# Editing an antibody Fv against a bacterial DUF302 protein

The target was a bacterial DUF302 domain-containing protein (residues unprefixed): MTIAKVEVARFSLTSSKPFDAVVATLRSAIGQPDMIEFFRATRATNNFRDLERVVQSGLGRTGLMLFAEFDLGDILRRETGSETPKIMRFVVGNPLIMKEMVKHVPDAGSYAPVTILIDERPDGVHLSYDQMESYLLPYASAEALAIARDLDAGVTTVMRECAGLKHSDDAARPQE

The starting Fv, numbered sequentially along its heavy (H:) and light (L:) chains, was: VH: QITLKESGPTLVKPTQTLTLTCTFSGFSINDLSIETSWIRQPPGKALEWLASIHAIHKKRYNPSLKSRLTVTKDTSKNQVVLTMTNMDPVDTATYYCARWDKVAYDYWGQGTLVTVSS VL: DIQMTQSPSSLSTSVGDRVTITCRASQDISKYLAWYQQKPGKAPKLLIYDATKLQSGVASRFSGSGSGTDFTFTISSLQPEDVATYFCQQDDDYPWTFGQGTKLEIK

This is the structural model for those sequences.
């Protein structure tokens, strides 16, 4: 039995957009399959190519899908009768990316799918994400780290879109 | 509006190295479902898949050409680059880049004709 | 490599006619077949994916059928703008391979 400490890097954004607009943008960017039907379809496949296609059908335009969501603020609002706080945890990922990390670092399976937390505060709507690269750094796998960096770039690009920040493509165009 | 544009030389001498660049507009090559491929068509012949690169830098090559091909990406420029060594007149073809979006090639560049002759 | 054989290699028919093009795979490729249209001087355009599914924005006169090794592409009523070369492509196993194309002309 061992205890290991992992130093985590948290990517954070603050948006002036309303909470519901931030969440709506996220929902438009990711796949939202019926998870019961999705898992049933994956179990019905008989080879990797078929499984790969079922996963791909569940992904959104950004290559991510929603596995679960939790309205963490709901319990708090029911206790007080208030309309605040608004706090949502979105569990998002891509099994075809997860497999590329896990085959080198099995513990990556504890960190994927990832979390995007969106919450409303007095200074605006906050989005946060703990970077996969930071979780995998102690394992010293160059292969897994390269994939984790690409995953982090994809997730943080979606988060910037949700926050109302310019897309990396749009921001680069005016300055180039 | 999604566009792909091939750029590079149109005339190459035998044994030289060909370098082609595909520049993308209207989407990011960091989109985690996106794969970019290079595909060529010799005059009067079928299309031939050459190489692909995924958003997670996973690369695949046509086994018949693997020793001659290198595909890379530059995410800051939204570009994918193909390098093909030891060109021969039989490699004369129109070279396309294309976007694979989960199930098929949904957008293609206009293609660039590369002629290999002395 | 999976060989894709199209027939016919060329076809000339009249506006309003039903057009049928076939593609045969050298092994079972399940549903993993796409059809593309390429007009002269233009980039290929996706019409059908997963053998039978119509791409968004593509006219309903185009359809695909088949699975396994034998696939059919159909234009229900030929229009003047359908003059093009049509290709099948398999995506079951690497390398991806294409049919040699069918050149469609109007009489």
């Amino acid at each position: 039995m061992t205890i290991a400490k992992v130093e985590v890097a948290r990517f954070s954004l603050t948006s002036s957009k309303p909470f519901d607009a931030v969440v709506a943008t996220l929902r438009s960017a990711i796949g939202q399959p019926d998870m019961i039907e999705f898992f049933r379809a994956t179990r019905a496949t008989n080879n990797f190519r078929d499984l790969e296609r079922v996963v791909q059908s569940g992904l959104g335009r950004t290559g991510l899908m929603l596995f679960a969501e939790f309205d963490l603020g709901d319990i708090l609002r029911r206790e007080t009768g208030s309309e605040t706080p608004k706090i949502m945890r979105f569990v998002v990922g891509n099994p075809l990316i997860m497999k590329e990390m896990v085959k080198h670092v099995p513990d990556a399976g504890s960190y994927a799918p990832v979390t995007i937390l969106i919450d409303e505060r007095p200074d605006g709507v906050h989005l946060s994400y703990d970077q996969m690269e930071s979780y995998l750094l102690p394992y010293a796998s160059a292969e897994a780290l390269a994939i984790a960096r690409d995953l982090d770039a994809g997730v943080t690009t979606v988060m910037r879109e949700c926050a109302g920040l310019k897309h990396s493509d749009d921001a680069a165009r005016p300055q180039e | 509006q999604i566009t792909l544009k091939e750029s590079g030389p149109t005339l190459v001498k035998p044994t030289q190295t060909l370098t082609l660049t595909c520049t993308f507009s209207g989407f990011s090559i960091n989109d985690l479902s996106i794969e970019t491929s290079w595909i060529r068509q010799p005059p009067g012949k079928a299309l031939e898949w050459l190489a692909s690169i995924h958003a997670i830098h996973k690369k695949r090559y046509n086994p018949s050409l693997k020793s001659r091909l290198t595909v890379t990406k530059d995410t800051s420029k939204n570009q994918v680059v193909l390098t093909m060594t030891n060109m021969d007149p039989v490699d004369t073809a129109t070279y396309y880049c294309a976007r694979w979006d989960k199930v098929a090639y949904d957008y293609w560049g206009q293609g660039t004709l590369v002629t290999v002759s002395s | 490599d999976i060989q894709m054989t199209q027939s016919p290699s060329s076809l000339s028919t009249s506006v309003g006619d039903r057009v049928t093009i076939t593609c045969r795979a050298s092994q079972d490729i399940s549903k993993y077949l796409a059809w593309y249209q390429q007009k002269p001087g233009k980039a290929p355009k996706l019409l059908i994916y997963d053998a039978t599914k119509l791409q968004s924005g593509v006219a309903s006169r185009f359809s695909g059928s088949g699975s396994g090794t034998d696939f059919t592409f159909t234009i229900s009523s030929l229009q003047p703008e359908d003059v093009a070369t049509y290709f099948c492509q398999q995506d079951d196993d690497y390398p991806w391979t294409f049919g040699q194309g069918t050149k469609l002309e109007i009489k």

All structures and effects on binding were computed predictions, not measurements.

## Variant 1

The edits were H:S28→N + L:D91→W + L:W96→Q. In the starting template, L:D91 formed salt bridges with R49 and R53, L:W96 grazed R49, and H:S28 had no consistent partner.

Predicted affinity fell sharply, and no reliable binding pose emerged. Replacing a carboxylate between arginines with a bulky indole was a likely cause, although the other edits may have contributed.

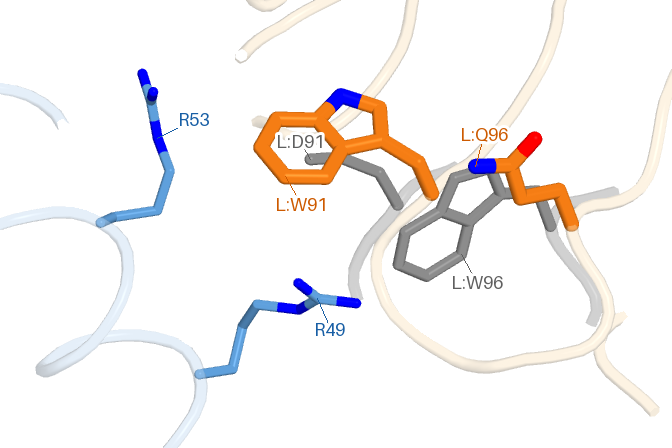
L:D91→W and L:W96→Q are shown with old side chains in gray, new ones in orange, and target residues R49 and R53 in blue. In every panel, a dashed line is a polar contact in that particular model; the text follows the consensus of the predictions, so the two can differ.

## Variant 2

H:S33→N + H:I56→F altered the first and second heavy-chain loops. H:S33 skirted the target's G60–G63 loop, while H:I56 rested against I97, E100 and D150.

The pair was predicted to be strongly deleterious. The Fv could not be placed with confidence, so crowding by the larger side chains remained only a possibility.

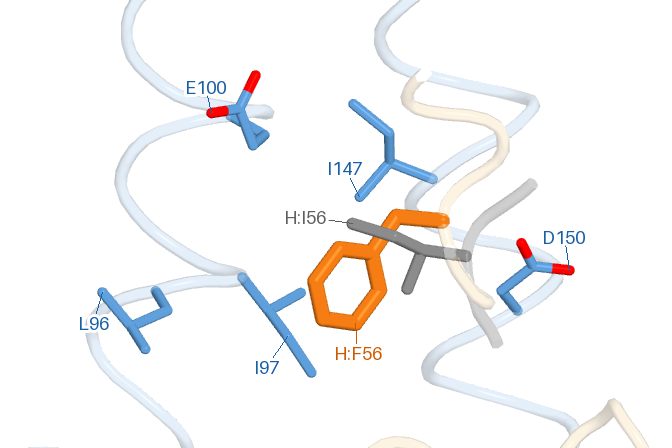
H:I56→F is shown among target residues I97, E100, I147 and D150.

## Variant 3

This variant combined H:S33→G + H:V103→D + L:Y32→D. H:S33 bordered the G60–G63 loop, and H:V103 leaned on R53. L:Y32 lay against R49 and R53 and hydrogen-bonded to the target's D50.

It underperformed badly in silico, yielding no dependable pose. Aspartates might seem natural partners for arginines, but these probably removed surfaces on which the long arginine side chains rested. L:D32 may also have repelled the target's D50.

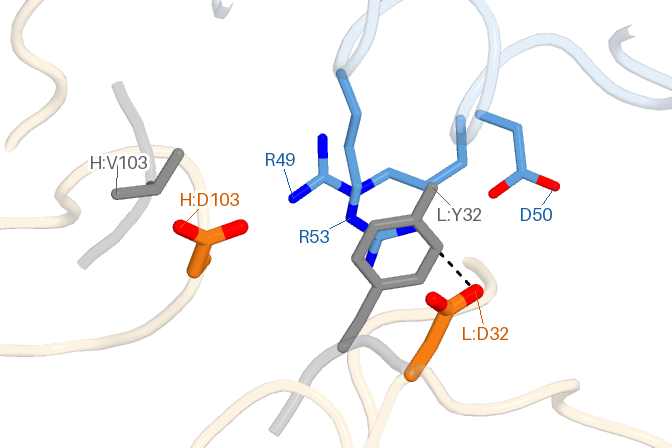
L:Y32→D and H:V103→D appear beside target residues R49, D50 and R53.

## Variant 4

Next came H:L32→W + H:I56→A + L:Y32→Q. H:L32 nestled among G63, L64, I97, L151 and G154, its backbone hydrogen-bonded to that of T62. H:I56 met I97, E100 and D150, and L:Y32 engaged R49, D50 and R53.

Predicted affinity dropped steeply, and the binding mode became uncertain. Tryptophan may have overfilled the leucine's hydrophobic site, while alanine and glutamine probably gave up useful packing.

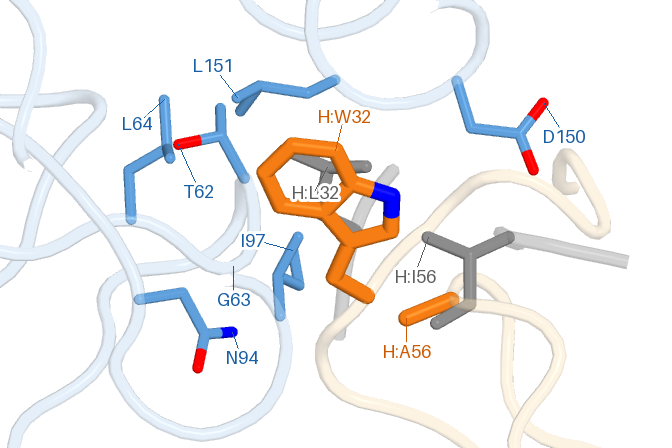
H:L32→W and H:I56→A are drawn with target residues including T62, L64, I97 and L151.

## Variant 5

H:W100→E + L:Y32→D + L:D92→W changed residues around the arginines. H:W100 brushed R49 and R53, L:D92 brushed R49, and L:Y32 supported both arginines while bonding to the target's D50.

The combination was predicted to be highly deleterious. No credible pose was available to inspect, but acids again seemed poor replacements for broad packing surfaces, despite the positive charge nearby.

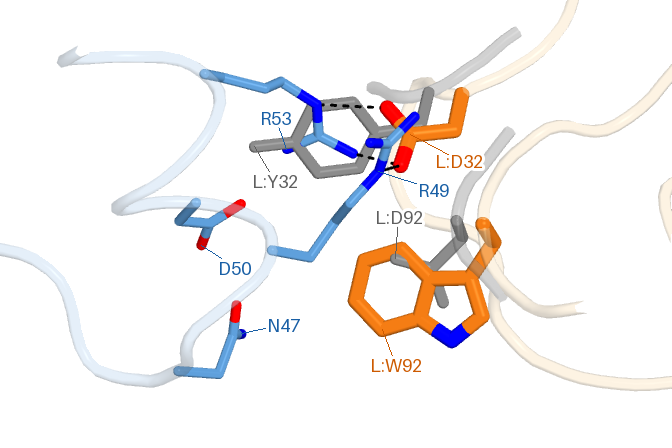
L:Y32→D and L:D92→W are shown near target residues N47, R49, D50 and R53.

## Variant 6

The edits were H:K102→Y + L:Y32→E. In CDR-H3, H:K102 ran alongside Q56 and hydrogen-bonded to the L59 backbone. L:Y32 contacted R49, D50 and R53.

This variant greatly underperformed the template in silico and found no convincing orientation. Loss of the lysine's hydrogen bond, loss of the light-chain ring, or both could have been responsible.

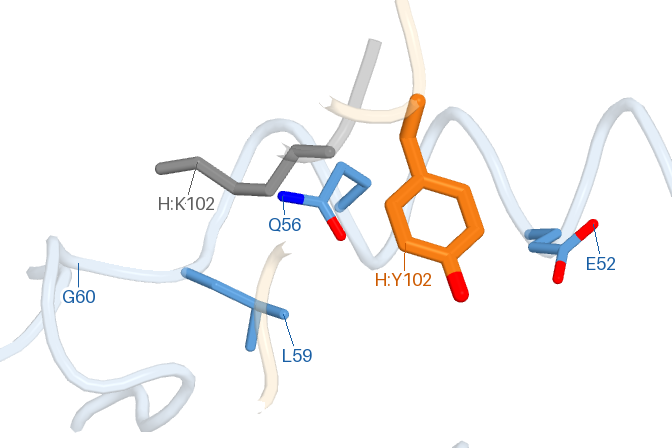
H:K102→Y appears with target residues E52, Q56, L59 and G60.

## Variant 7

H:I56→K + H:V103→H replaced branched hydrophobic residues with polar ones. The isoleucine had touched I97, E100 and D150, and the valine had touched R53.

A large fall in predicted affinity followed, with the pose left unresolved. Lysine could in principle have paired with the nearby acids, but it may have covered I97 poorly. The histidine's share was unknown.

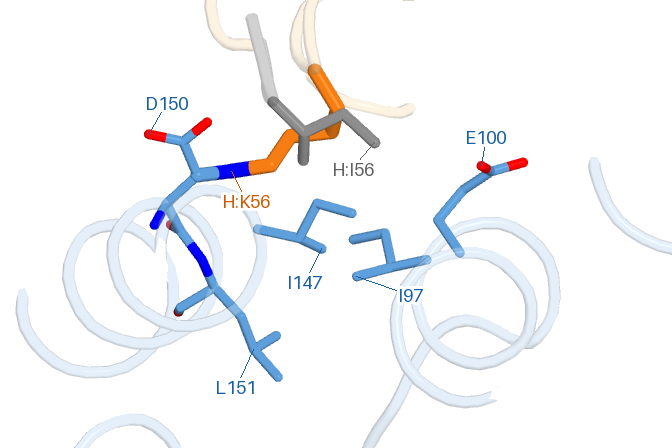
H:I56→K is drawn among target residues I97, E100, I147, D150 and L151.

## Variant 8

L:K31→E + L:D91→Q affected only the light chain. L:K31 scarcely reached R53, whereas L:D91 made salt bridges with R49 and R53 and a backbone hydrogen bond to R49.

Predicted affinity fell. L:E31 had no lasting contact, and L:Q91 made only a backbone hydrogen bond to R53. The missing salt bridges suggested that negative charge mattered at L:91 and that an acid at L:31 could not substitute.

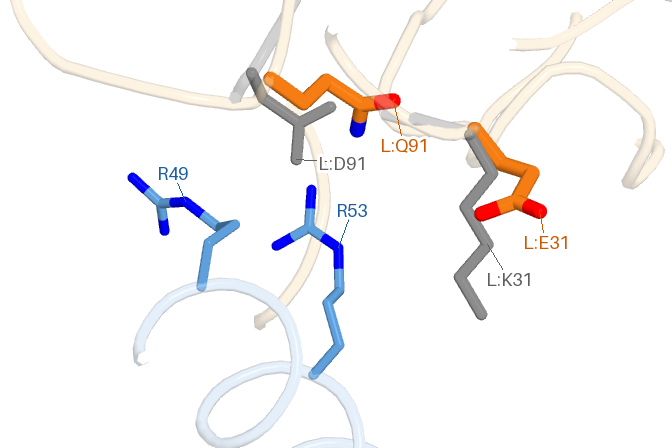
L:D91→Q and L:K31→E are shown beside target residues R49 and R53.

## Variant 9

This variant carried H:H57→S + H:V103→Y. H:H57 lay against D150 and hydrogen-bonded to it, while H:V103 contacted R53.

It outperformed the template in silico and replaced it. H:S57 kept the hydrogen bond to D150, H:Y103 still met R53, and the framework residue H:K73 gained a salt bridge with D150. The smaller serine may have given that lysine room to approach, although neither edit was tested alone.

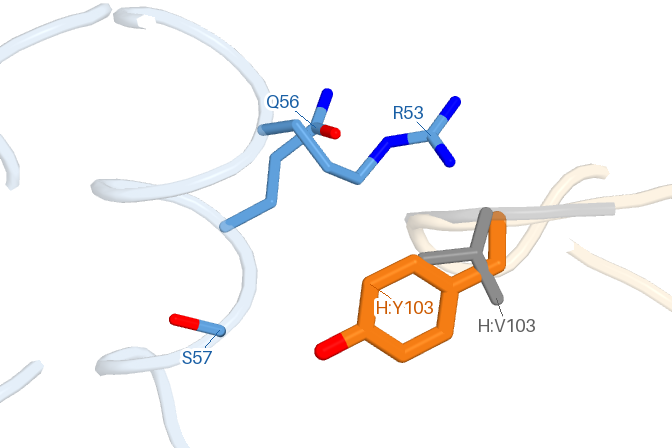
H:V103→Y appears with target residues R53, Q56 and S57.

## Variant 10

H:D31→K + H:L32→Y changed neighbors in CDR-H1. H:D31 touched T62, and H:L32 occupied the hydrophobic site around L64, I97 and L151 while bonding to the T62 backbone.

The edits were predicted to be severely deleterious. The pose shifted, leaving H:Y32 against R61, while H:K31 made a backbone hydrogen bond to R61 and touched the target's H167. H:S33 found new loop contacts, but H:I56 lost E100 and H:K73 lost its salt bridge. As with tryptophan earlier, an aromatic ring probably did not fit the leucine's site.

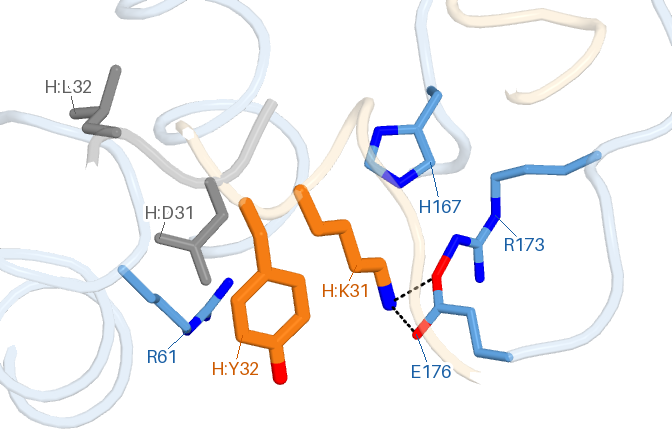
H:L32→Y and H:D31→K are shown with target residues R61, H167, R173 and E176, with the old binder overlaid on the new pose.

## Variant 11

The edits were H:D31→Y + H:Y103→V + L:D92→Y, the second restoring the original valine. H:D31 touched T62, H:Y103 met R53, and L:D92 had only glancing contact with R49.

Predicted affinity rose, and this variant became the template. H:Y31 hydrogen-bonded to R61 and E161 and lay across T62, T157 and E161. L:Y92 settled against R49, and H:V103 retained contact with R53. The new tyrosines plausibly added enough interface to offset the lost contacts of H:S33 with the R61 backbone, H:I56 with I147, and L:W96 with R49. No individual edit could be credited.

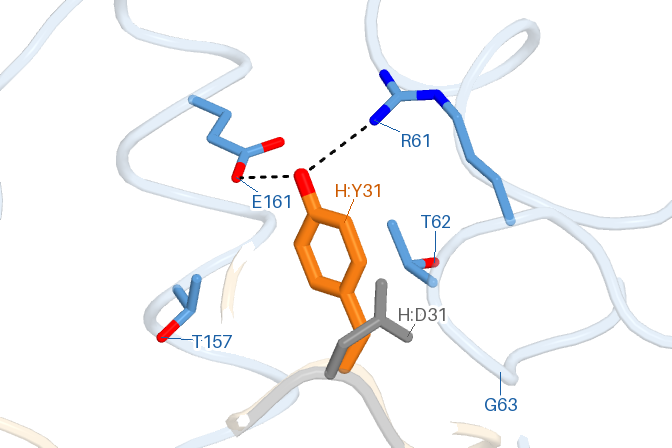
H:D31→Y is drawn with target residues R61, T62, G63, T157 and E161.

## Variant 12

In H:S33→L + L:D91→N, the serine had loosely bordered the L59–G63 loop, and the aspartate had formed salt bridges with R49 and R53.

The variant underperformed by a wide margin in silico. H:L33 reached L59, and L:N91 hydrogen-bonded to both arginines but could no longer pair with their charge. That loss, extra bulk beside the loop, or both probably outweighed the new contact.

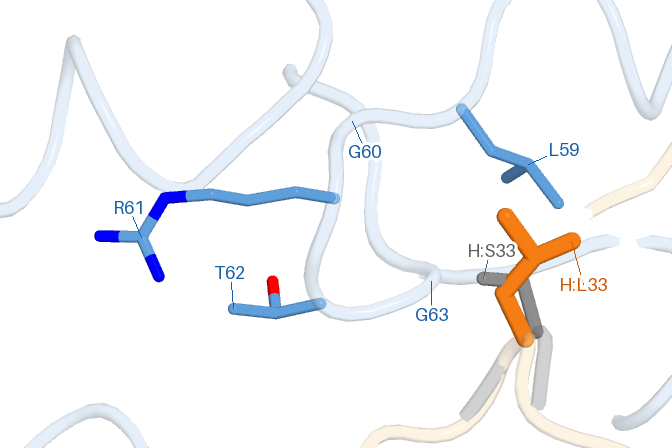
H:S33→L is shown beside the target loop from L59 to G63.

## Variant 13

H:N30→H + H:S33→N + H:I56→F included the edits of variant 2. H:N30 touched A153 and hydrogen-bonded to T157, H:S33 skimmed the L59–G63 loop, and H:I56 contacted I97, E100 and D150.

The set was predicted to be deleterious, though a pose persisted on this template. H:N33 gained a hydrogen bond to the G63 backbone, but H:H30 lost the bond to T157, and H:F56 kept I97 and D150 without E100. These losses may have exceeded the gain.

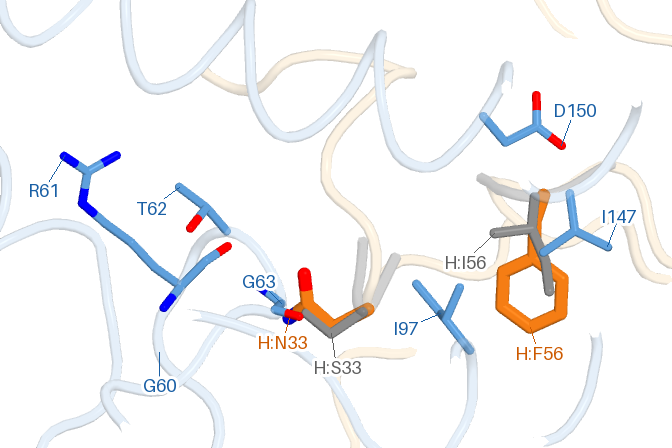
H:S33→N and H:I56→F appear with the target's G60–G63 loop, I97, I147 and D150.

## Variant 14

This variant combined H:S33→T + H:V103→I + L:Y32→T. H:S33 lay at the edge of the L59–G63 loop, H:V103 met R53, and L:Y32 engaged R49, D50 and R53.

Predicted affinity declined. H:T33 contacted L59 and G63, and H:I103 stayed against R53, but L:T32 hardly reached the arginines and lacked the bond to the target's D50. L:D91 also lost its salt bridge with R49. L:Y92 gained a backbone hydrogen bond to R49, and H:K58 no longer sat near the like-charged K99, but these changes apparently did not compensate. The L:Y32 ring may have helped position R49 for charge pairing.

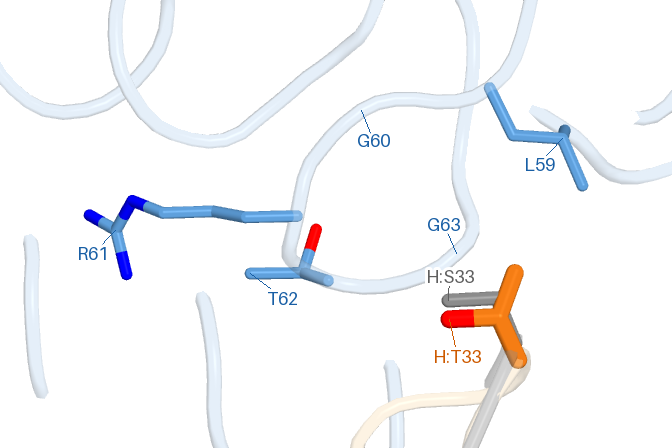
H:S33→T is shown alongside target residues L59 through G63.

## The resulting design

Variant 11 was the best overall and far outperformed the starting Fv in silico. It carried H:D31→Y + H:H57→S + L:D92→Y relative to the start.

Its sequence was: VH: QITLKESGPTLVKPTQTLTLTCTFSGFSINYLSIETSWIRQPPGKALEWLASIHAISKKRYNPSLKSRLTVTKDTSKNQVVLTMTNMDPVDTATYYCARWDKVAYDYWGQGTLVTVSS VL: DIQMTQSPSSLSTSVGDRVTITCRASQDISKYLAWYQQKPGKAPKLLIYDATKLQSGVASRFSGSGSGTDFTFTISSLQPEDVATYFCQQDYDYPWTFGQGTKLEIK

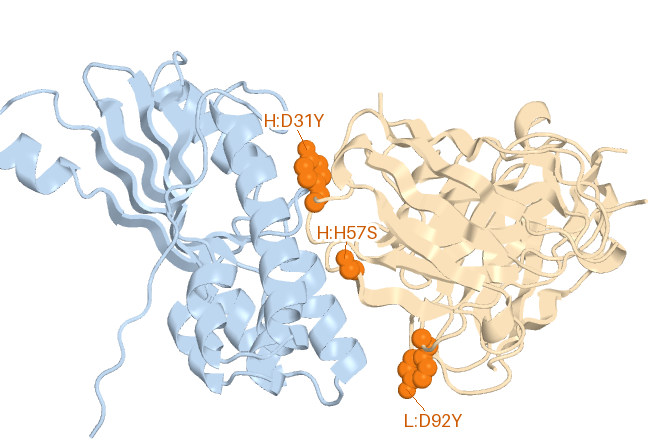
The whole complex is shown with the target in pale blue, the binder in pale orange, and side chains that differ from the start as orange spheres.

## What the target wants from a binder

Around R49 and R53, the predictions favored well-placed charge supported by packing. Aspartates at L:50 and L:91 supplied salt bridges, tyrosines at L:32 and L:92 supplied broad surfaces, and H:103 accommodated valine or tyrosine.

Around I97, they favored aliphatic side chains, with leucine at H:32 and isoleucine at H:56. Polar partners surrounded this patch: H:N30 for T157, H:Y31 for R61 and E161, H:S57 and H:K73 for D150, and H:K58 for E100. Along the target loop, the preferred design kept a small serine at H:33 and a lysine at H:102 bonded to the L59 backbone.

The predictions disfavored variants that neutralized L:91, removed the ring at L:32, placed acids at H:100 or H:103, put aromatics at H:32, or replaced H:S33 or H:I56. Because edits always came in groups, these position-by-position preferences remained inferences.